# Fitting a helical minibinder to adenylate kinase

The target is a bacterial adenylate kinase: MNIIFLGPPGAGKGTQAKILIEKYGIPQISTGDMLREHVAKGTELGLKAKEYMEKGQLVPDEIILGMVKERLSQEDAQKGFILDGFPRTVAQAEALDKILEEMGKRIEYVLALIVPDEELVIRLTGRRTCKNCGMMYHIKFKPPKEEGKCDVCGGELYQRPDDNEETVRNRLKVYHEQTAPLIEYYKKKGVLFEVDGSKSIEEITQQLINILEKK

The starting binder has 69 residues in three helices: QEFPMEFAEQMEDDFDKFLTMKSGPERKEFIEYLLDELKKKLSSESNPKLKKFVQLHIDFWEEFLKLFQ

This is the structural model for those sequences.
Amino acid sequence: MNIIFLGPPGAGKGTQAKILIEKYGIPQISTGDMLREHVAKGTELGLKAKEYMEKGQLVPDEIILGMVKERLSQEDAQKGFILDGFPRTVAQAEALDKILEEMGKRIEYVLALIVPDEELVIRLTGRRTCKNCGMMYHIKFKPPKEEGKCDVCGGELYQRPDDNEETVRNRLKVYHEQTAPLIEYYKKKGVLFEVDGSKSIEEITQQLINILEKK
Amino acid sequence: QEFPMEFAEQMEDDFDKFLTMKSGPERKEFIEYLLDELKKKLSSESNPKLKKFVQLHIDFWEEFLKLFQ
């Protein structure tokens, strides 16, 4: 069961991925996690990627694809996997398909979580973090007992600098611009499934299970 | 269960923010900010799996911080 998750920041991909990982016993493979592990271990690919990121440059596709190929070759990925954060471009998707074909595999499901931008703005801009202990709150969905105070340590709650509405809306615009061609690519391949990400966690999970277990 | 998933999503978001920043002092300050938050989270976390996940992120950002020293 070879899966790609698509969704903007705040869509709940991590929540659903964890549920599916536990249900099906398949690994989540994220670009960020692979980069972090390669850099921490000091691998050749990790050191190359670090140089680009320090210059404010995008990591070249050949480096990312090398990490992906290595990760997909591991034993725990042979029953299936969930890719998150990759591919981000049609070129990366084409290269991924070629790598998988060489392994006798293919992407079987591209699960796109669809959430209205106005809902994502509320989810992201309403986040609060305790300055002292890092406990996370949401002013609407998980409010503290006393406004501006952490329930755990009594510390001050603050909004992270990049959770302001202007920044959030710009990131959503960039996401949609990057994702539109990718959605079309996988739709033409017949593996794209759109999922209503505005539903409850349980309702979203049931939609995913219905897709994955349907013949 | 809700805390690890929300935290993991925020860590991916922070990585994406870093990638969009111009190089220089702004990026160093962002890394220092992230490390401060992560170290506070590590000291307050009792779940062994989440502590390991947090430590991996600390190790990652500390490698980047070395290049500004």
């Amino acid at each position: 069961m070879n899966i790609i998750f698509l969704g903007p920041p705040g869509a709940g991909k991590g929540t659903q991925a964890k549920i599916l990982i536990e249900k099906y016993g398949i690994p989540q493979i994220s670009t960020g996690d692979m980069l972090r592990e390669h850099v921490a271990k000091g691998t050749e690919l990790g050191l190359k990627a670090k140089e680009y990121m320090e210059k404010g440059q995008l990591v070249p596709d050949e480096i990312i694809l090398g990490m992906v190929k290595e990760r997909l070759s591991q034993e725990d990925a042979q029953k299936g996997f969930i890719l998150d954060g990759f591919p981000r471009t049609v070129a990366q998707a084409e290269a991924l398909d070629k790598i998988l074909e060489e392994m006798g595999k293919r992407i079987e499901y591209v699960l796109a979580l669809i959430v209205p931008d106005e809902e994502l703005v509320i989810r992201l801009t309403g986040r609060r973090t305790c300055k002292n202990c890092g406990m996370m709150y949401h002013i609407k969905f998980k409010p503290p007992k006393e406004e501006g105070k952490c329930d755990v340590c009594g510390g001050e709650l603050y909004q992270r600098p990049d959770d302001n509405e202007e920044t959030v809306r710009n990131r959503l615009k960039v996401y949609h611009e990057q994702t539109a061609p990718l959605i079309e690519y996988y739709k033409k391949k017949g593996v794209l499934f759109e999922v209503d990400g505005s539903k409850s966690i349980e309702e979203i999970t049931q939609q995913l299970i219905n897709i994955l277990e349907k013949k | 269960q809700e805390f690890p998933m929300e935290f993991a999503e925020q860590m991916e978001d922070d990585f994406d923010k870093f990638l969009t920043m111009k190089s220089g002092p702004e990026r160093k300050e962002f890394i220092e900010y992230l490390l401060d938050e992560l170290k506070k989270k590590l000291s307050s976390e009792s779940n062994p799996k989440l502590k390991k996940f947090v430590q991996l992120h600390i190790d990652f950002w500390e490698e980047f911080l070395k290049l500004f020293q």

The target site has three main regions. A glycine-rich loop leads into a helix carrying K13, G14, T15 and I19. A second region offers the nonpolar side chains of L35, V39, M53 and L58. A third runs from T129 to H138 and includes M135 and M136. Charged target residues, notably R127, R160, D162, D163 and R171, complete the site.

All structures and effects on binding described here come from computation, and none has been measured. Each trial edits the parent, meaning the best design so far, and is judged against it. Edits always name binder residues.

## The binder's helical surfaces

Trial 1 makes K17L+S44H+L67I, one edit in each helix. The starting design has no reliable placement on the target, so the old residues have no assignable partners. The combination is predicted to diminish binding, and its placement is also uncertain.

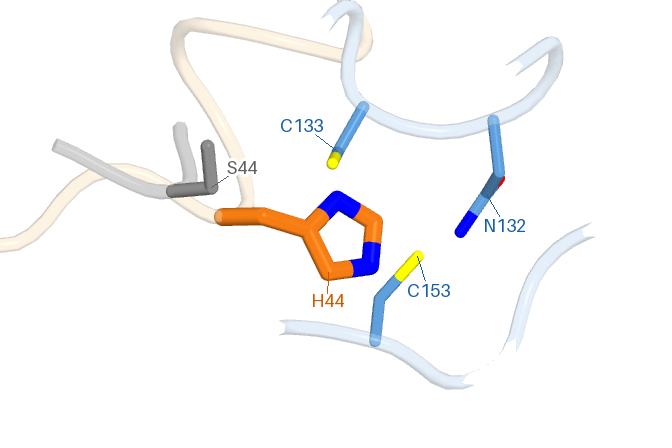
S44H is shown with target N132, C133 and C153, with the old side chain in gray, the new one in orange and target residues in blue. Dashes in these pictures mark polar contacts in a single prediction; the discussion ignores those that don't recur across predictions.

Trial 2, E12R+S23G+K41R+F64I, reverses a charge in helix 1, puts glycine in a loop, exchanges basic residues and removes a ring from helix 3. A weaker binder is expected, with no dependable contacts to explain why.

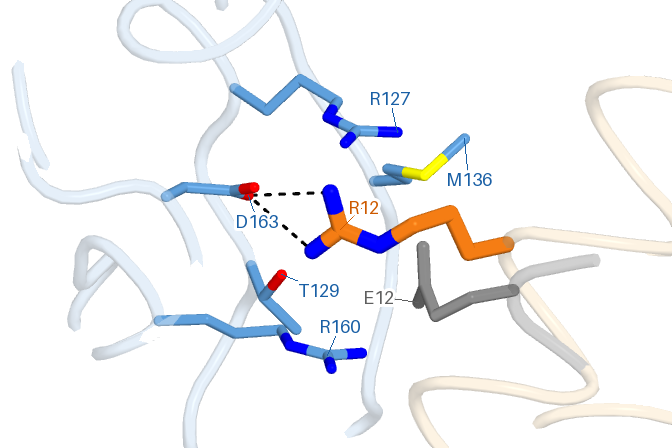
E12R is shown with target R127, R160 and D163, the old binder laid onto the new pose.

In trial 3, K40E+F60Y reverses a charge in helix 2 and adds a hydroxyl to a ring in helix 3. The pair is predicted to diminish binding, and the pose remains unsettled.

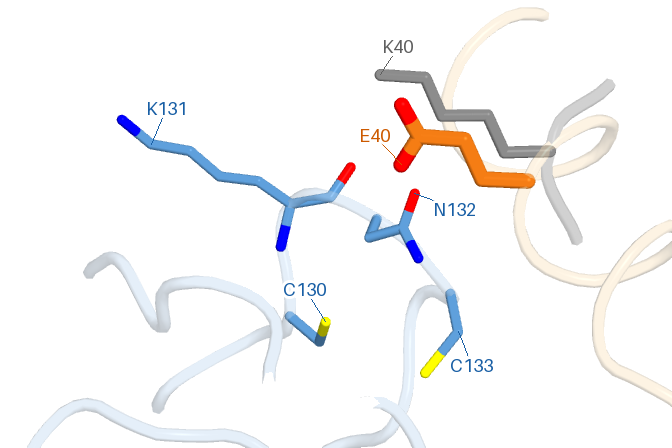
K40E is shown with target C130, K131, N132 and C133.

Trial 4 introduces bulky aromatics and a glutamine through E12W+H57Q+F60Y+L67W. This variant is expected to be a weaker binder, and the new rings have no reliable partners.

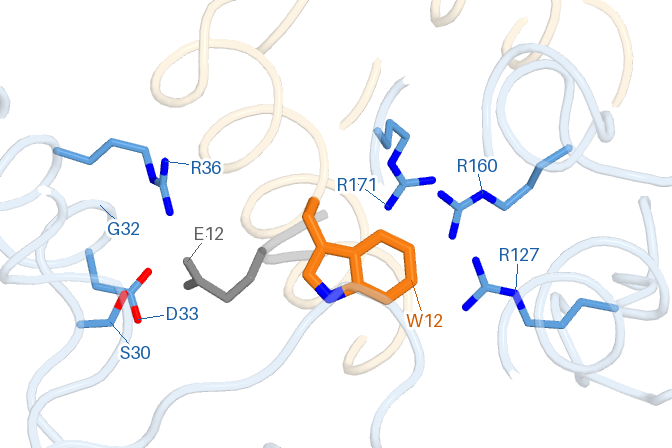
E12W is shown with target D33, R36, R127, R160 and R171.

Trial 5, D16E+L67I, lengthens an acid and moves the branch point of a nonpolar side chain. Predicted binding is essentially unchanged, perhaps because both edits preserve chemical character. The parent stays.

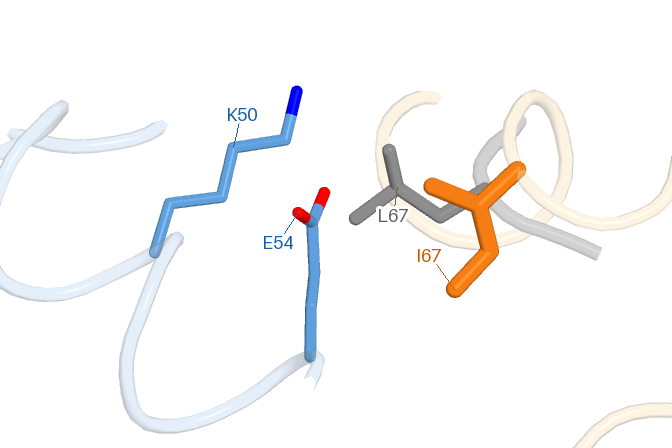
L67I is shown with target K50 and E54.

Trial 6 alters only helix 1, where E12R+F18L reverses a charge and removes a ring. These edits are predicted to diminish binding, again without a trustworthy pose.

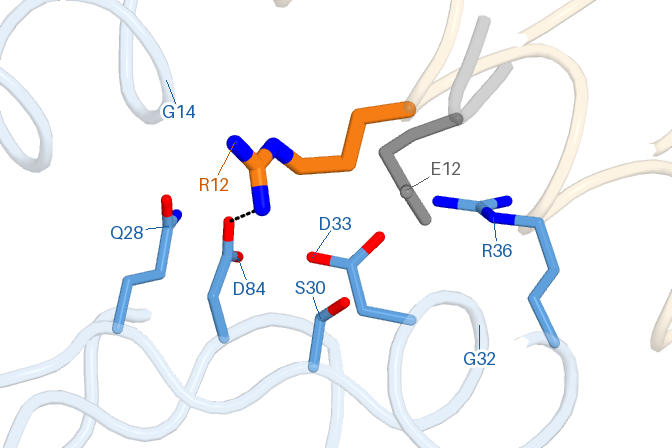
E12R is shown with target Q28, D33, R36 and D84.

With E12F+S23M+Y33F, trial 7 makes each edited position less polar. The result is expected to be a weaker binder, and the added hydrophobic surface finds no definite place on the target.

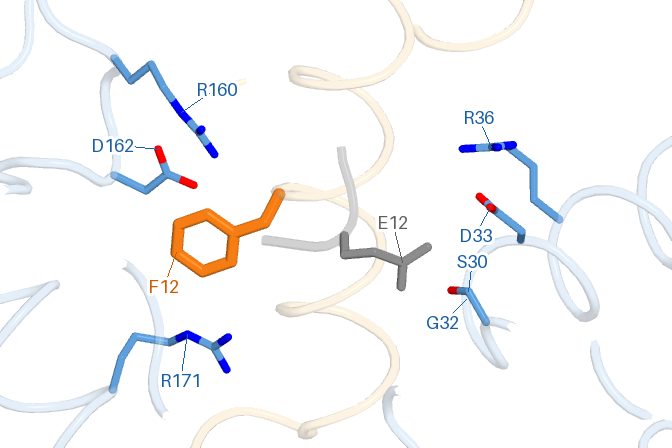
E12F is shown with target D33, R36, R160 and R171.

Trial 8, F7N+E12Y+S23W+F53Q, replaces phenylalanines with amides and installs aromatics elsewhere. The exchange is predicted to diminish binding, for reasons the uncertain pose cannot reveal.

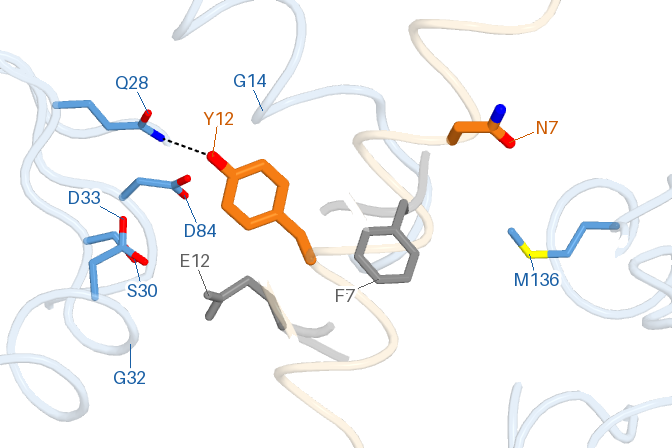
E12Y and F7N are shown with target G14, Q28, D84 and M136.

Trial 9 combines a charge reversal, tyrosines in helix 2 and a smaller residue in helix 3: E12K+F30Y+L34Y+F60L. It too is expected to be a weaker binder and has no settled pose. Every variant lacking binder E12 has fared worse, which suggests that the acid is useful, although it is never edited alone.

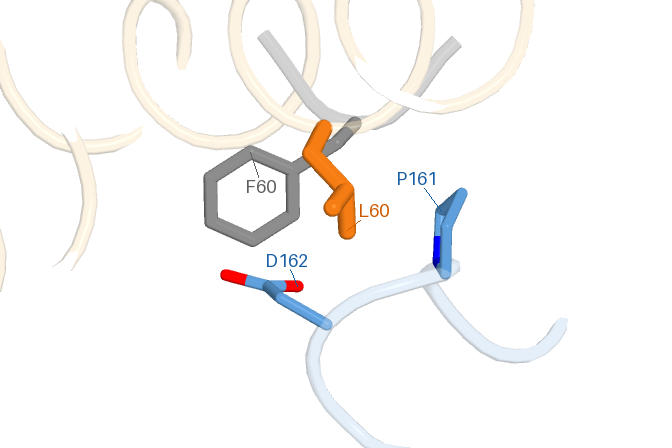
F60L is shown with target P161 and D162, the old binder laid onto the new pose.

## Helix 1 and the target surface around M136 and T15

Trial 10 makes E2Y+E6M, replacing acids near the binder's N-terminus that have no assignable contacts. The pair is predicted to boost binding, and the variant becomes the parent.

The binder now has a credible pose. Its M6 rests against target M136 and H138, while Y2 only grazes target R123, F141, K142 and I201. A flexible nonpolar methionine plausibly suits this patch better than a carboxylate, but the trial does not separate the edits.

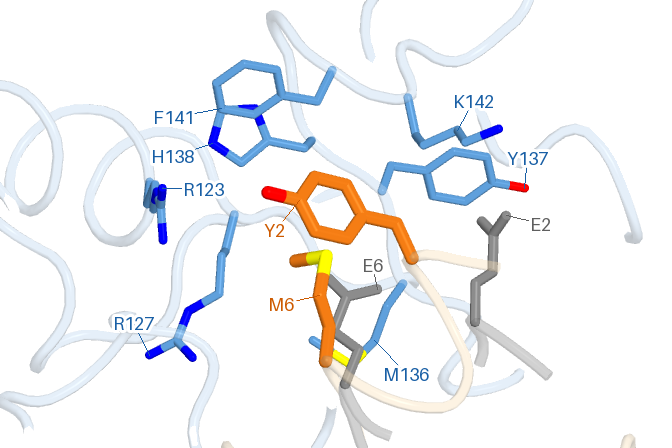
E2Y and E6M are shown with target M136, H138, F141 and K142.

Trial 11 is F3Q+S44H. In the parent, F3 lies against target M136 and K142, and S44 touches target C133 and hydrogen-bonds to its backbone. The variant is expected to be a stronger binder, and both edits carry forward.

Q3 contacts target M135 and M136 and hydrogen-bonds to the M136 backbone, while H44 sits against target N132 and C133. Elsewhere, binder K17 gains a salt bridge to target D163. Glutamine may help by pairing with exposed backbone, which phenylalanine's ring cannot do. S44H also appears in the rejected trial 1, so its own contribution is unclear.

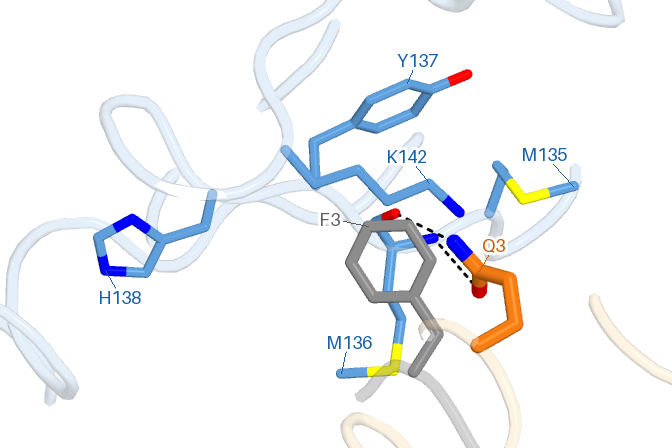
F3Q is shown with target M135, M136 and K142.

Trial 12 makes Y2E+E9D+L19Y. Beforehand, Y2 leans on target K142, E9 touches target G12 and hydrogen-bonds to T15, and L19 just brushes target L58. Together the edits are predicted to boost binding, giving a new parent.

D9 keeps the hydrogen bonds to target T15 and adds one to the G14 backbone. The shorter acid probably fits better among the backbone NH groups at the start of that helix, a natural place for an anion. Y19 settles against target L35 and L58 and hydrogen-bonds to the V59 backbone. The restored E2 hardly reaches target K142, so tyrosine there appears dispensable.

Unedited residues shift too. Binder M5 gains contacts with target T15 and I19, and binder R27 with the target Q57 backbone, while binder F18 and K40 loosen their hold.

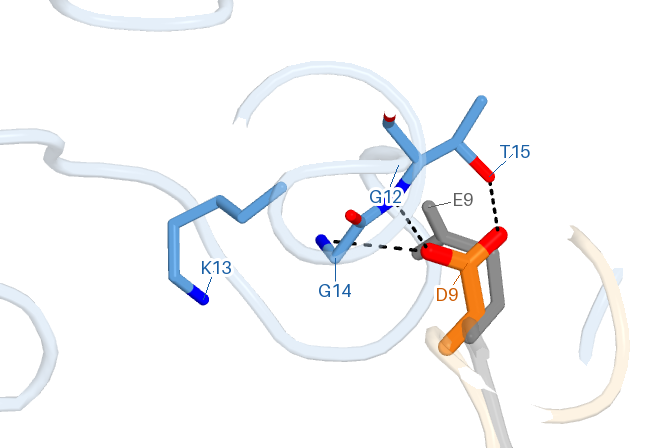
E9D is shown with target G12, K13, G14 and T15.

## The charged patch around target R160 and R171

Trial 13 tests K17H+K40N. Binder K17 forms a salt bridge with target D163 and touches D162 and R171, though it also sits near the positive charges of target R127, R160 and R171. Binder K40 only skims target K131 to C133. The variant is expected to be a weaker binder.

H17 retains only the contact with target R171, and binder D13 exchanges its salt bridge to that arginine for a backbone hydrogen bond. Shorter and mostly neutral, histidine should ease the repulsion, but the lost charge pairs seem to matter more.

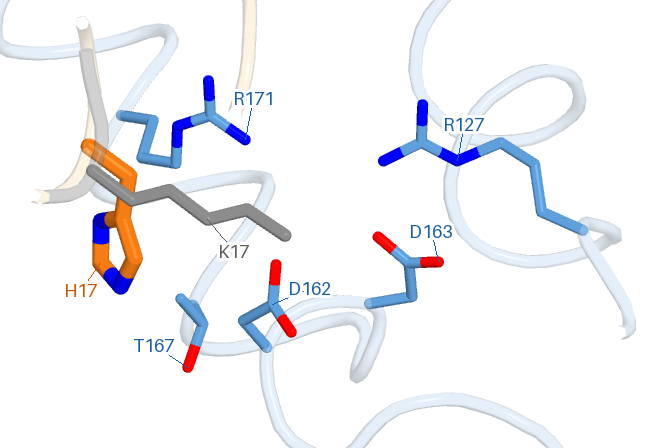
K17H is shown with target R127, D162, D163 and R171.

Trial 14 is F15N+K17N+E37W. In the parent, F15 covers target T31 and G32, and K17 pairs with target D163. Binder E37 touches target T129, hydrogen-bonds to Y158 and forms a salt bridge with R160. The edits are predicted to diminish binding.

N15 has no lasting contact, and N17 offers only a hydrogen bond to target D162. W37 spreads over target T129, G134 and M136 and bonds to the G134 backbone, but gives up Y158 and R160. Binder D16 also switches from target R171 to K13. The tryptophan's new contacts apparently cannot repay these combined losses.

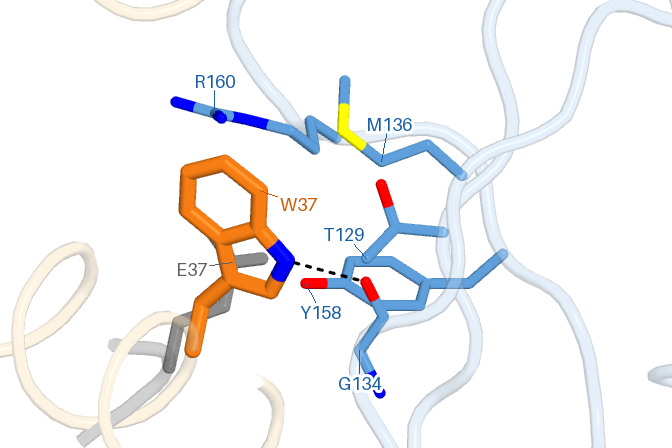
E37W is shown with target T129, G134, M136, Y158 and R160.

## The target surfaces around I19, R36 and M53

Trial 15 makes M5W+F60E. Binder M5 lies against target T15, I19 and I201, with a hydrogen bond from its backbone to T15, and F60 rests on target G32 and R36. A weaker binder is expected.

W5 leaves that patch for target H138, perhaps because its double ring is too large to fit. E60 forms a salt bridge with target R36 but also approaches the negative D33, and binder K41 loses its hold on target G134. Either edit could be responsible.

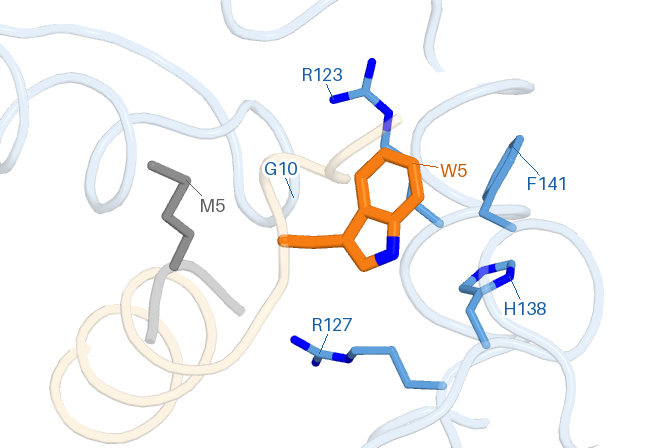
M5W is shown with target R123, H138 and F141, the old binder laid onto the new pose.

Trial 16 is Q3Y+R27Y+E63K+L67E. In the parent, Q3 bonds to the backbone of target M136, and R27 to those of target M53 and Q57. E63 touches target R36 and A40, and L67 touches target K50 and M53. This set is predicted to diminish binding sharply.

No reliable pose survives, so any explanation rests on the parent. The tyrosines may fail to reproduce the backbone hydrogen bonds, K63 would bring positive charge near target R36, and E67 would press a charge against nonpolar target M53.

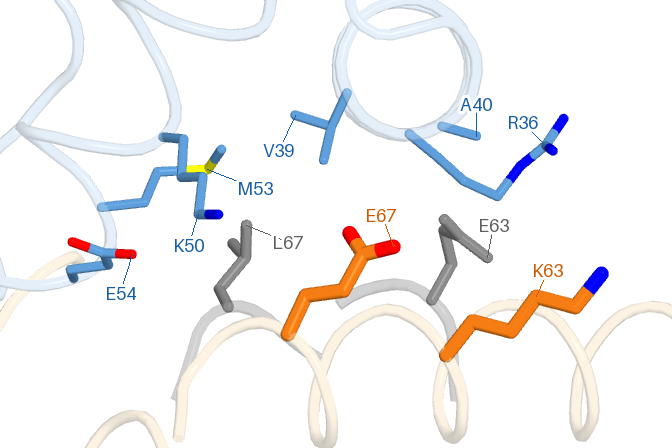
L67E and E63K are shown with target R36, V39, K50 and M53, the variant laid onto the parent's pose.

Trial 17 makes M5Y+L42H+E63V+L67I. M5 occupies the patch of target T15, I19 and I201, while L42 has no steady partner. E63 meets target R36 and A40, and L67 meets target K50 and M53. The variant is expected to be a stronger binder and becomes the parent.

Y5 preserves methionine's contacts, so the patch can evidently take a single ring. H42 stays clear of the target. V63 and I67 keep their predecessors' partners and both add target V39, with I67 also reaching E54. Binder F68 now rests on target M53.

Closer nonpolar packing along helix 3 is a likely reason, though no edit is isolated. L67I brings no evident gain in trials 1 and 5, so any benefit probably depends on the pose or its neighbors.

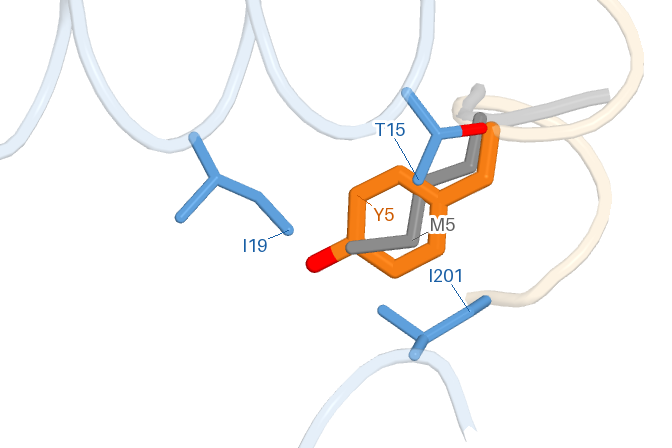
M5Y is shown with target T15, I19 and I201.

## The helix 1 residues facing target D162 and M53

Trial 18 tests K17H+F18Y. Binder K17, still near the target's arginines, now forms salt bridges with target D162 and D163, while F18 scarcely reaches target M53. The variant is expected to be a much weaker binder.

H17 touches target D162 without either salt bridge. Y18 settles on target M53, but binder F68 loses that contact and binder Y19 loses its bond to the target V59 backbone. As in trial 13, lost charge pairing is a plausible cause, perhaps compounded by Y18 disturbing its neighbors.

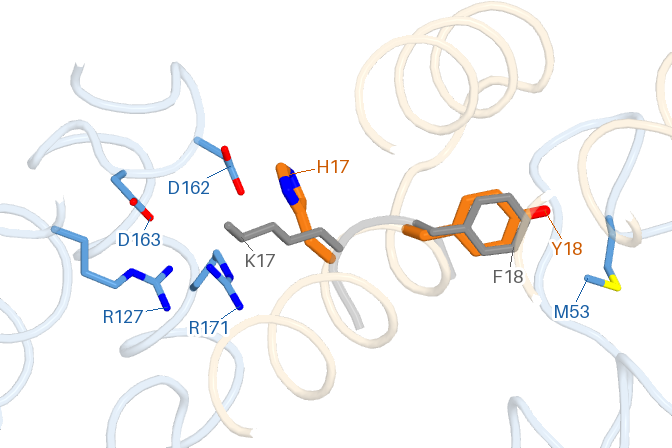
K17H and F18Y are shown with target M53, D162, D163 and R171.

## The whole interface

The best design comes from trial 17 and carries F3Q+M5Y+E6M+E9D+L19Y+L42H+S44H+E63V+L67I. It has a confidently modelled interface and is expected to be a far stronger binder than the start.

Its sequence is: QEQPYMFADQMEDDFDKFYTMKSGPERKEFIEYLLDELKKKHSHESNPKLKKFVQLHIDFWEVFLKIFQ

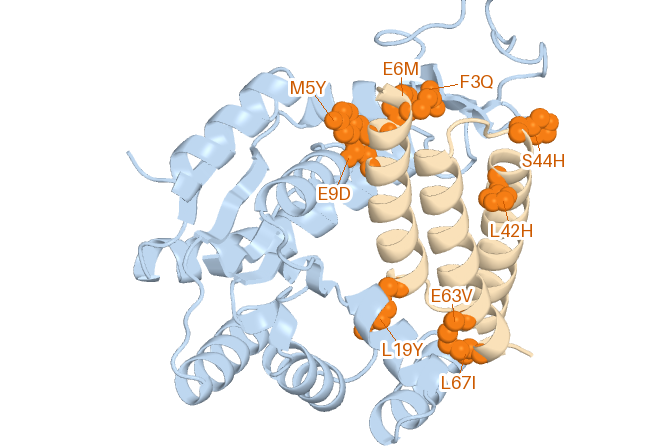
The final complex shows the target in pale blue and the binder in pale orange, with side chains that differ from the start as orange spheres.

The predictions favor acids facing the target's backbone NH groups and basic residues. Binder D9 caps the target helix at G14 and T15, E12 pairs with target K13, and binder D13, D14, D16 and E37 engage the target's arginines. Binder K17 supplies the opposite charge for target D162 and D163, and every variant that replaces it fares worse.

Around these charges, the predictions favor nonpolar surfaces of suitable size: Y5 against target I19 and I201, M6 against target M136, and F15 against target T31 and G32. Binder F60, V63, F64, I67 and F68 cover the target surface around R36, V39 and M53. Binder Q3, Y19, R27, K41 and H44 provide polar side chains that reach exposed target backbone.

Because the edits come in groups, these preferences are inferences. The predictions argue against trading salt bridges for bulk, placing tryptophan at binder position 5, putting acids at positions 60 and 67, or removing side chains that hydrogen-bond to the target's backbone.